User: How does a minibinder grip a site where exposed methionines, leucine and phenylalanine lie among charges of both signs? My target is the co-chaperone HscB homolog from Chromatiaceae.

Target: MLDFSKNYFELFDLPLGFTVDAKRLAERYRALQAVTHPDRFAVAAEDEKRLSLEASTQVNEAYRTLKDPLARAKYLLELHTGDPGTDSETSKDGAFLMEQMELRETLAEAQTSPNPRAAVATVLTHLAEQSVALDKELAGLFAAPSPASLDAARELVRKLQFLDKCRRDAEELDAAIEGHY

Starting binder: MKKKKKKKKSKKDKEKKIKALKNFYNEFFNLLKEAVREDNYSDPEEYKEDIELVDKIEKKMIKRLKKKIKKLQ

This is the structural model for those sequences.
Amino acid sequence: MLDFSKNYFELFDLPLGFTVDAKRLAERYRALQAVTHPDRFAVAAEDEKRLSLEASTQVNEAYRTLKDPLARAKYLLELHTGDPGTDSETSKDGAFLMEQMELRETLAEAQTSPNPRAAVATVLTHLAEQSVALDKELAGLFAAPSPASLDAARELVRKLQFLDKCRRDAEELDAAIEGHY
Amino acid sequence: MKKKKKKKKSKKDKEKKIKALKNFYNEFFNLLKEAVREDNYSDPEEYKEDIELVDKIEKKMIKRLKKKIKKLQ
Repeated sequence: MLDFSKNYFELFDLPLGFTVDAKRLAERYRALQAVTHPDRFAVAAEDEKRLSLEASTQVNEAYRTLKDPLARAKYLLELHTGDPGTDSETSKDGAFLMEQMELRETLAEAQTSPNPRAAVATVLTHLAEQSVALDKELAGLFAAPSPASLDAARELVRKLQFLDKCRRDAEELDAAIEGHY
Repeated sequence: MKKKKKKKKSKKDKEKKIKALKNFYNEFFNLLKEAVREDNYSDPEEYKEDIELVDKIEKKMIKRLKKKIKKLQ
């Protein structure tokens, strides 16, 4: 029976921190789903069926949260501070915001570029590089949590949210260009 | 003859670029304004600081937009 008082890292028997072994996470997810899935309890008493559904739902939520770096970072902020932040927050770093404006400017100009798909691919590459850099920084900040490191992590989460929005816009544009082709 | 056709296409491409730039700057600023809506704040000092940042960015964006449009014309 799953212990609902465990945090998501404890649920999957993973070290608490930003860095997550994706293979181990997937293995633990499959193993937990195999023992909690409602089909396994089809002939069980009604209380057991309800508990198995609750457990399966929590396993799915925990997996979705730990699988995604942005969601994982927000979850870690919630664990350490009680406040995961909001999806509407943006960076307080003016230089970062200006740099992001320039990347989005490139996306806006992609339709009049000689090679629109190459222009979008360039933006996606830059976004991936920035995300990798922020992920490395987050791993360090969460490894030794303090009030100062958690404030810094919150700002990096705001940056990741901004990058995520730009990436989705770029992927939508790339799909639209391909569909016309 | 081919110069006339290229010149006409070039003018149309400039108009598309200017329109796209104006739409982009409006969308980007709306993104920033949505992040600093007053009803999202419980601390008035934090709201004030974020509004000042957004205002500073807007001024830079307007200056940059005017400069880019001038280069295209």

Expert: It has to cover the greasy patch while pairing with the surrounding charges, here using two helices joined by a loop. Everything said about structures and binding comes from computation, not measurement. Each round alters the best binder so far, the parent sequence. Residues mentioned with numbers above 80 are the target's, and the rest are the binder's.

User: On helix 2, Ile57 rests against target Gly94, Leu97 and Met98, and Lys68 pairs with Glu105 and Glu109. Does swapping Ile57 to Thr and Lys68 to Leu improve binding?

Expert: No, predicted binding is far worse. No reliable pose emerges, plausibly because the swaps remove both hydrophobic cover and salt bridges.

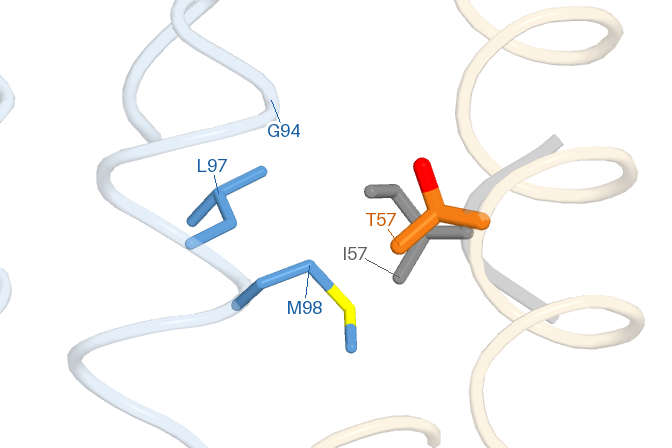
Ile57 to Thr is overlaid on the parent's pose, with the old side chain gray, the new orange, and target Gly94, Leu97 and Met98 blue. In every panel, a dashed line is a polar contact in that particular model; a bond that most other predictions lack is treated as absent in the text.

User: Also on helix 2, Asp50 pairs with target Lys92, while Arg64 touches Met101 and pairs with Glu105. Should I expect Asp50 to Glu with Arg64 to Leu to leave binding intact, or change it?

Expert: Expect a large change for the worse. The binder has no dependable placement. Glutamate keeps its charge, so losing the arginine is the likelier cause.

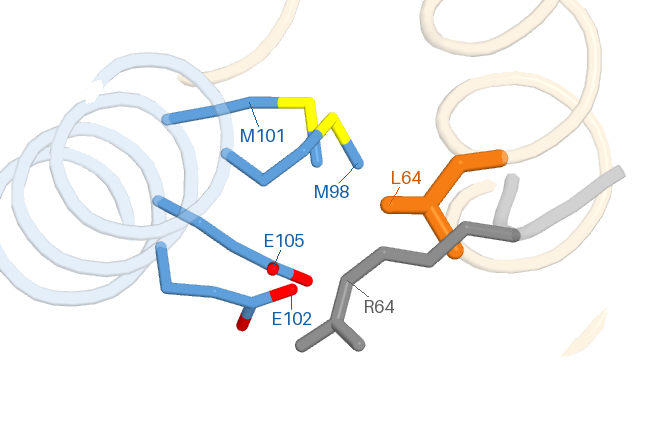
Arg64 to Leu is shown with target Met98, Met101, Glu102 and Glu105.

User: Phe28 on helix 1 sits against target Gln100, Met101, Arg104 and Phe162, and loop residue Asp39 has no steady partner. Would I regret ordering Phe28 to Tyr with Asp39 to Ala?

Expert: No, predicted binding improves, and this becomes the parent sequence. Tyr28 keeps most of the ring's packing and hydrogen-bonds to the Leu97 backbone, while Ala39 meets Ser88. The hydroxyl may anchor the ring, though either swap could be responsible.

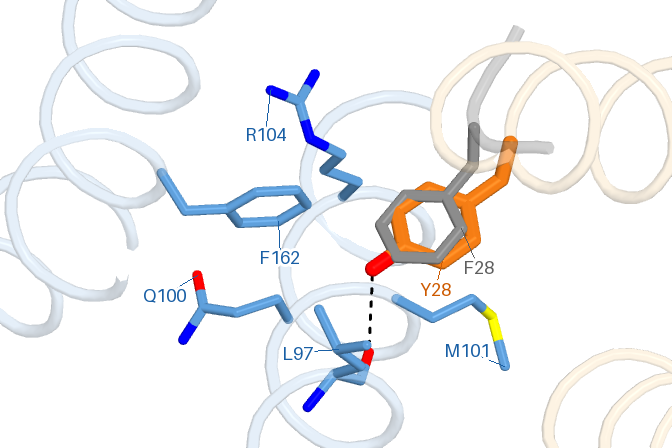
Phe28 to Tyr is shown with target Leu97, Gln100, Met101, Arg104 and Phe162.

User: Phe24 on helix 1 now lies against target Arg104, Glu105 and Ala108, and Arg64 touches Met101 and pairs with Glu102 and Glu105. Is Phe24 to Tyr with Arg64 to Tyr likely to strengthen binding?

Expert: No, it is predicted to weaken greatly, with no trustworthy pose. Tyrosine cannot replace arginine's charge beside two glutamates, and extra bulk at 24 may also hurt.

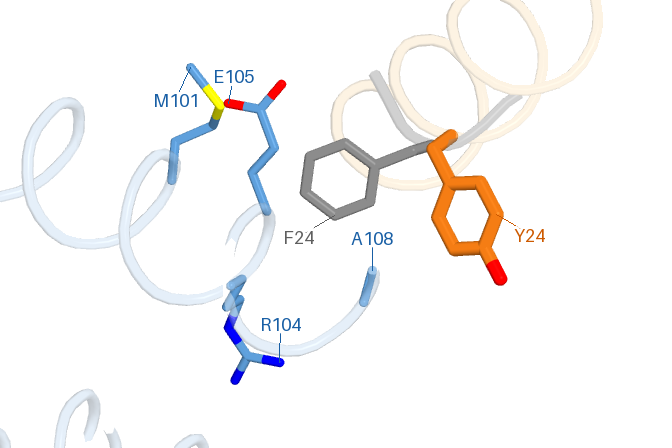
Phe24 to Tyr is overlaid on the parent's pose near target Met101, Arg104, Glu105 and Ala108.

User: Leu32 on helix 1 contacts target Leu97 and Phe162, and Asp50 pairs with Lys92. Up, down or flat: how does Leu32 to Glu with Asp50 to Arg affect binding?

Expert: Down, in the prediction. Glu32 only grazes Thr90 and Phe162. Arg50 touches Lys92 and hydrogen-bonds to the Thr90 backbone, but approaches positive Arg158. Despite new packing elsewhere, Tyr28 loses its hydrogen bond and its Phe162 contact. Both new charges seem poorly matched to their surroundings.

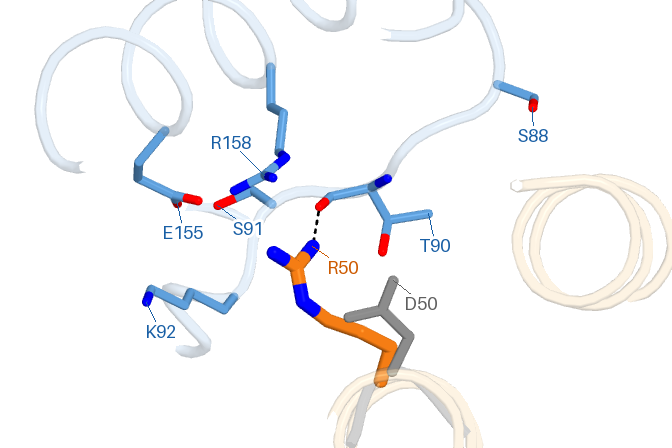
Asp50 to Arg is shown with target Thr90, Lys92, Glu155 and Arg158.

User: Ala35 on helix 1 touches target Thr90, and loop residue Tyr41 brushes Asp87 and Ser88. Will the target be bound less tightly after Ala35 to Leu and Tyr41 to Glu?

Expert: Yes, far less tightly, as modelled. Leu35 reaches Ser88, Thr90 and Phe162, but Glu41 has no steady partner, Ala39 leaves Ser88, and Ile57 leaves Met98. Leucine may wedge the surfaces apart, or Asp87 may repel the glutamate.

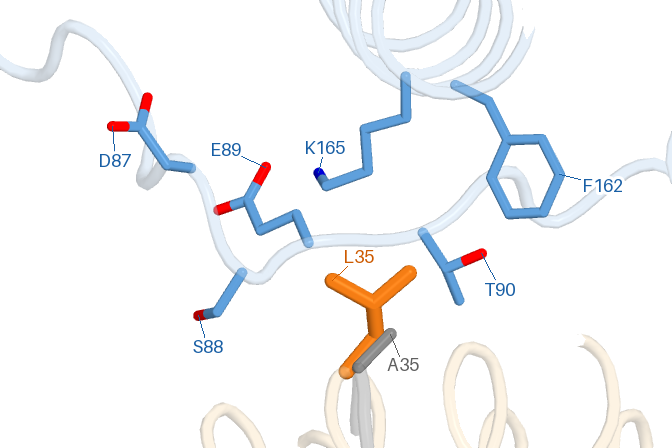
Ala35 to Leu is shown with target Ser88, Thr90 and Phe162.

User: Ser42 in the loop skims target Asp87, and Glu46 on helix 2 sits near that same acid. Do Ser42 to Val and Glu46 to Leu make it bind better?

Expert: No, computed binding is much worse, and the pose is uncertain. Removing a repulsion ought to help, so the parent's contacts don't explain this.

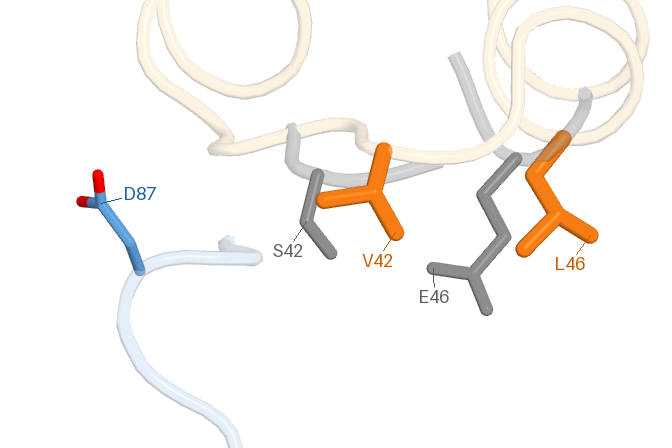
Glu46 to Leu and Ser42 to Val are shown with target Asp87.

User: Loop residue Asn40 grazes target Asp87, while Leu53 on helix 2 leans on Lys92 and Leu97. Should Asn40 to Val with Leu53 to Gln leave binding intact, or change it?

Expert: The predicted change is sharply for the worse. No convincing complex forms, perhaps because polar glutamine covers Leu97 poorly.

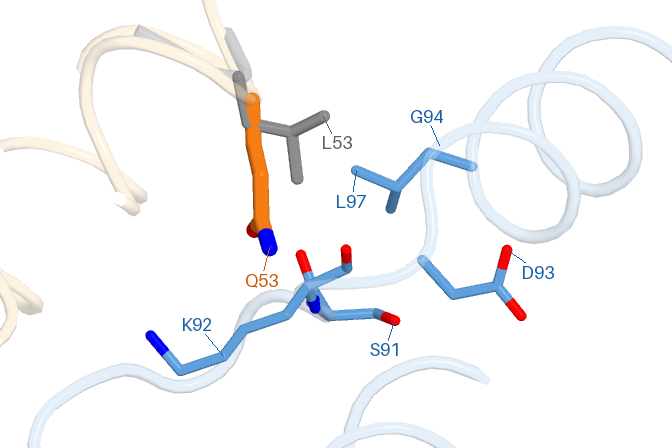
Leu53 to Gln is overlaid on the parent's pose near target Lys92, Gly94 and Leu97.

User: Leu21 on helix 1 just reaches target Glu105, and Ile57 covers Gly94, Leu97 and Met98. Would I regret Leu21 to Arg with Ile57 to Ser?

Expert: Probably, as predicted binding gets far worse and the placement is unresolved. Both small polar replacements for Ile57 accompany large losses, suggesting it needs hydrophobic bulk, though neither is tested alone.

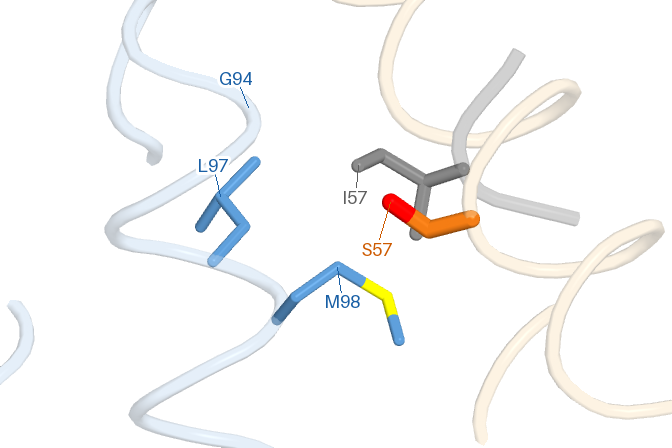
Ile57 to Ser is overlaid on the parent's pose near target Gly94, Leu97 and Met98.

User: Tyr28 bonds to the target's Leu97 backbone and nestles against Met101, Arg104 and Phe162, while Ala35 meets Thr90. Is Tyr28 to Val with Ala35 to Thr likely to strengthen binding?

Expert: No, much weaker binding is expected, without a credible pose. Valine lacks both ring and hydroxyl, and branched threonine may crowd the target's loop.

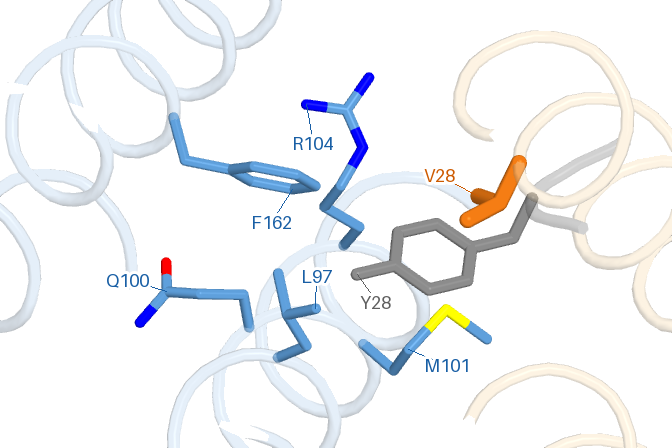
Tyr28 to Val is shown with target Leu97, Met101, Arg104 and Phe162.

User: Met61 on helix 2 lightly touches target Met98 and Met101, and Lys68 pairs with Glu105 and Glu109. Up, down or flat for Met61 to Val with Lys68 to Arg?

Expert: Far down, by prediction, with no settled arrangement. Arginine keeps the charge, so suspicion leans toward valine, which is shorter than methionine and less suited to helices.

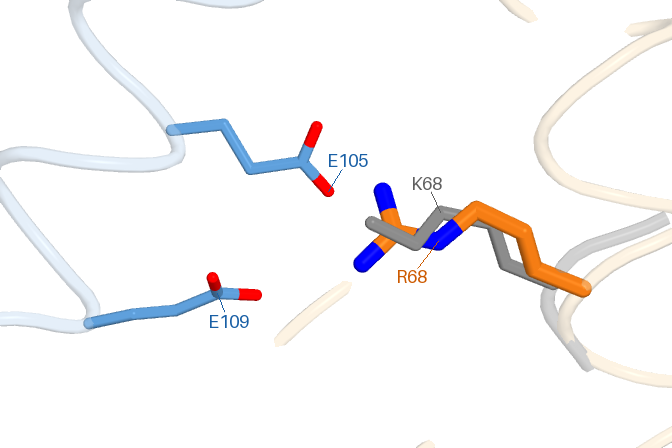
Lys68 to Arg is overlaid on the parent's pose near target Glu105 and Glu109.

User: Phe24 contacts target Arg104, Glu105 and Ala108, and Glu49 on helix 2 brushes Lys92. Will the target be held less tightly after Phe24 to Ile and Glu49 to Arg?

Expert: Yes, much less tightly in the model, which finds no firm pose. Arg49 may repel Lys92, or branched isoleucine may fit badly against the target's helix.

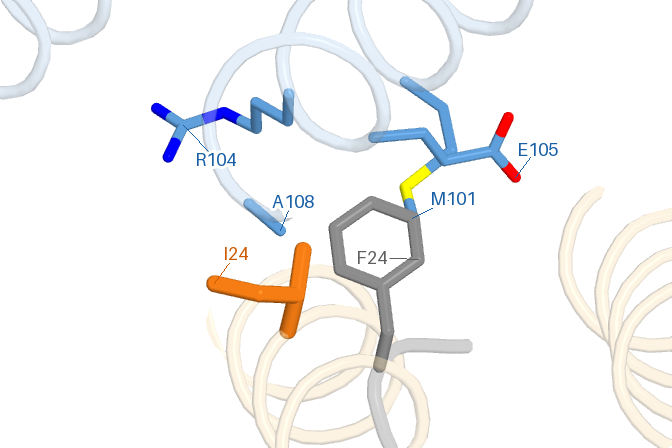
Phe24 to Ile is shown with target Met101, Arg104, Glu105 and Ala108.

User: Loop residue Asp43 has no steady contact, and Asp50 pairs with target Lys92. Does Asp43 to His with Asp50 to Glu improve binding?

Expert: No, predicted binding is worse. His43 finds no partner, Glu50 keeps the salt bridge, and Ala39 loses Ser88, perhaps through a shift in the loop. The steeper loss when Glu50 comes with Leu64 hints that Arg64 matters, although the parents differ.

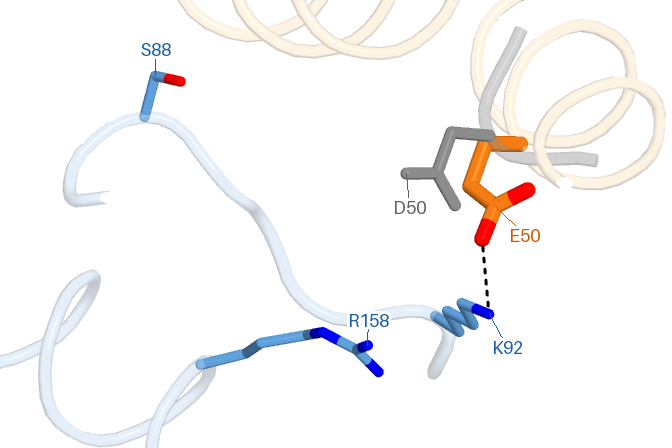
Asp50 to Glu is shown with target Ser88, Lys92 and Arg158.

User: Leu21 skims target Glu105, and Phe24 lies on Arg104, Glu105 and Ala108. Should I expect Leu21 to Pro with Phe24 to Trp to preserve binding, or change it?

Expert: Expect it to become far worse. The complex is poorly defined, possibly because proline disrupts helix 1 and tryptophan needs too much room.

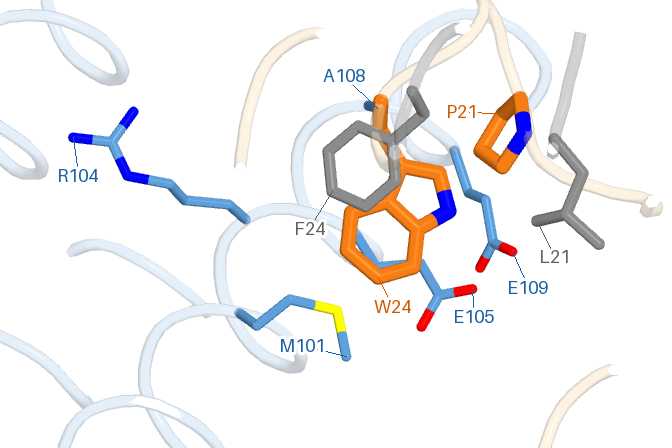
Phe24 to Trp and Leu21 to Pro are overlaid on the parent's pose near target Arg104, Glu105, Ala108 and Glu109.

User: Phe24 has those same three partners, and Ala35 touches target Thr90. Is Phe24 to Ala with Ala35 to Gly something I'd regret ordering?

Expert: No, predicted binding improves greatly, making this the parent sequence. Ala24 only grazes Met101, Arg104 and Ala108, and Gly35 skims Ser88, Glu89 and Thr90. Leu21 gains Glu109, while Ala39 loses Ser88 and Arg64 loses Met101. Smaller side chains may let helix 1 seat better, consistent with the losses accompanying bulkier replacements at both positions. The contacts alone don't explain the gain, and neither swap is isolated.

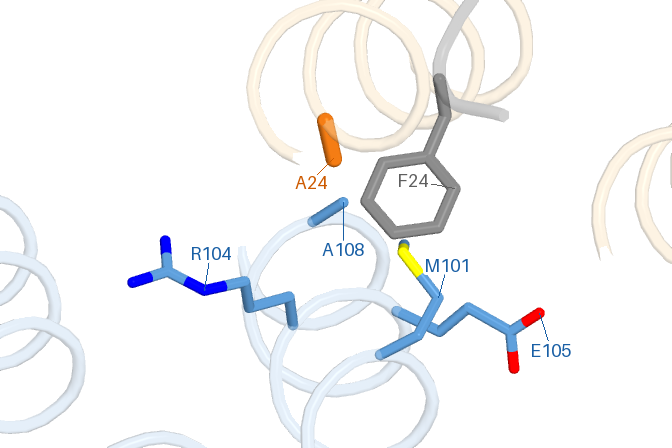
Phe24 to Ala is shown with target Met101, Arg104, Glu105 and Ala108.

User: Which design comes out best overall?

Expert: The one carrying Phe24 to Ala, Phe28 to Tyr, Ala35 to Gly and Asp39 to Ala. Its interface is confidently modelled, and its predicted binding is far better than the starting binder's.

Final binder: MKKKKKKKKSKKDKEKKIKALKNAYNEYFNLLKEGVREANYSDPEEYKEDIELVDKIEKKMIKRLKKKIKKLQ

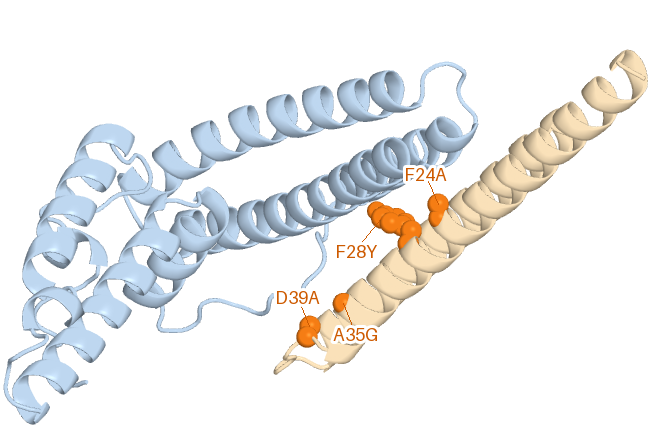
The final complex shows the target in pale blue and the binder in pale orange, with side chains that differ from the start as orange spheres.

User: What does this target want from a binder?

Expert: The predictions favor a hydrophobic center, with binder Leu31, Leu32, Ile57 and Met61 covering target Leu97, Met98, Met101 and Phe162, and Leu53 against Lys92. Tyr28 adds an aromatic ring and a hydrogen bond to the target's backbone. Complementary charges flank this center: Glu46 and Asp50 face target Lys92, while Arg64 and Lys68 face Glu105 and Glu109.

They also favor very small residues at 24 and 35. They disfavor polar replacements at 32, 53 and 57, lost or reversed flanking charges, and proline in helix 1. Because the swaps come in pairs, each single-position preference remains an inference.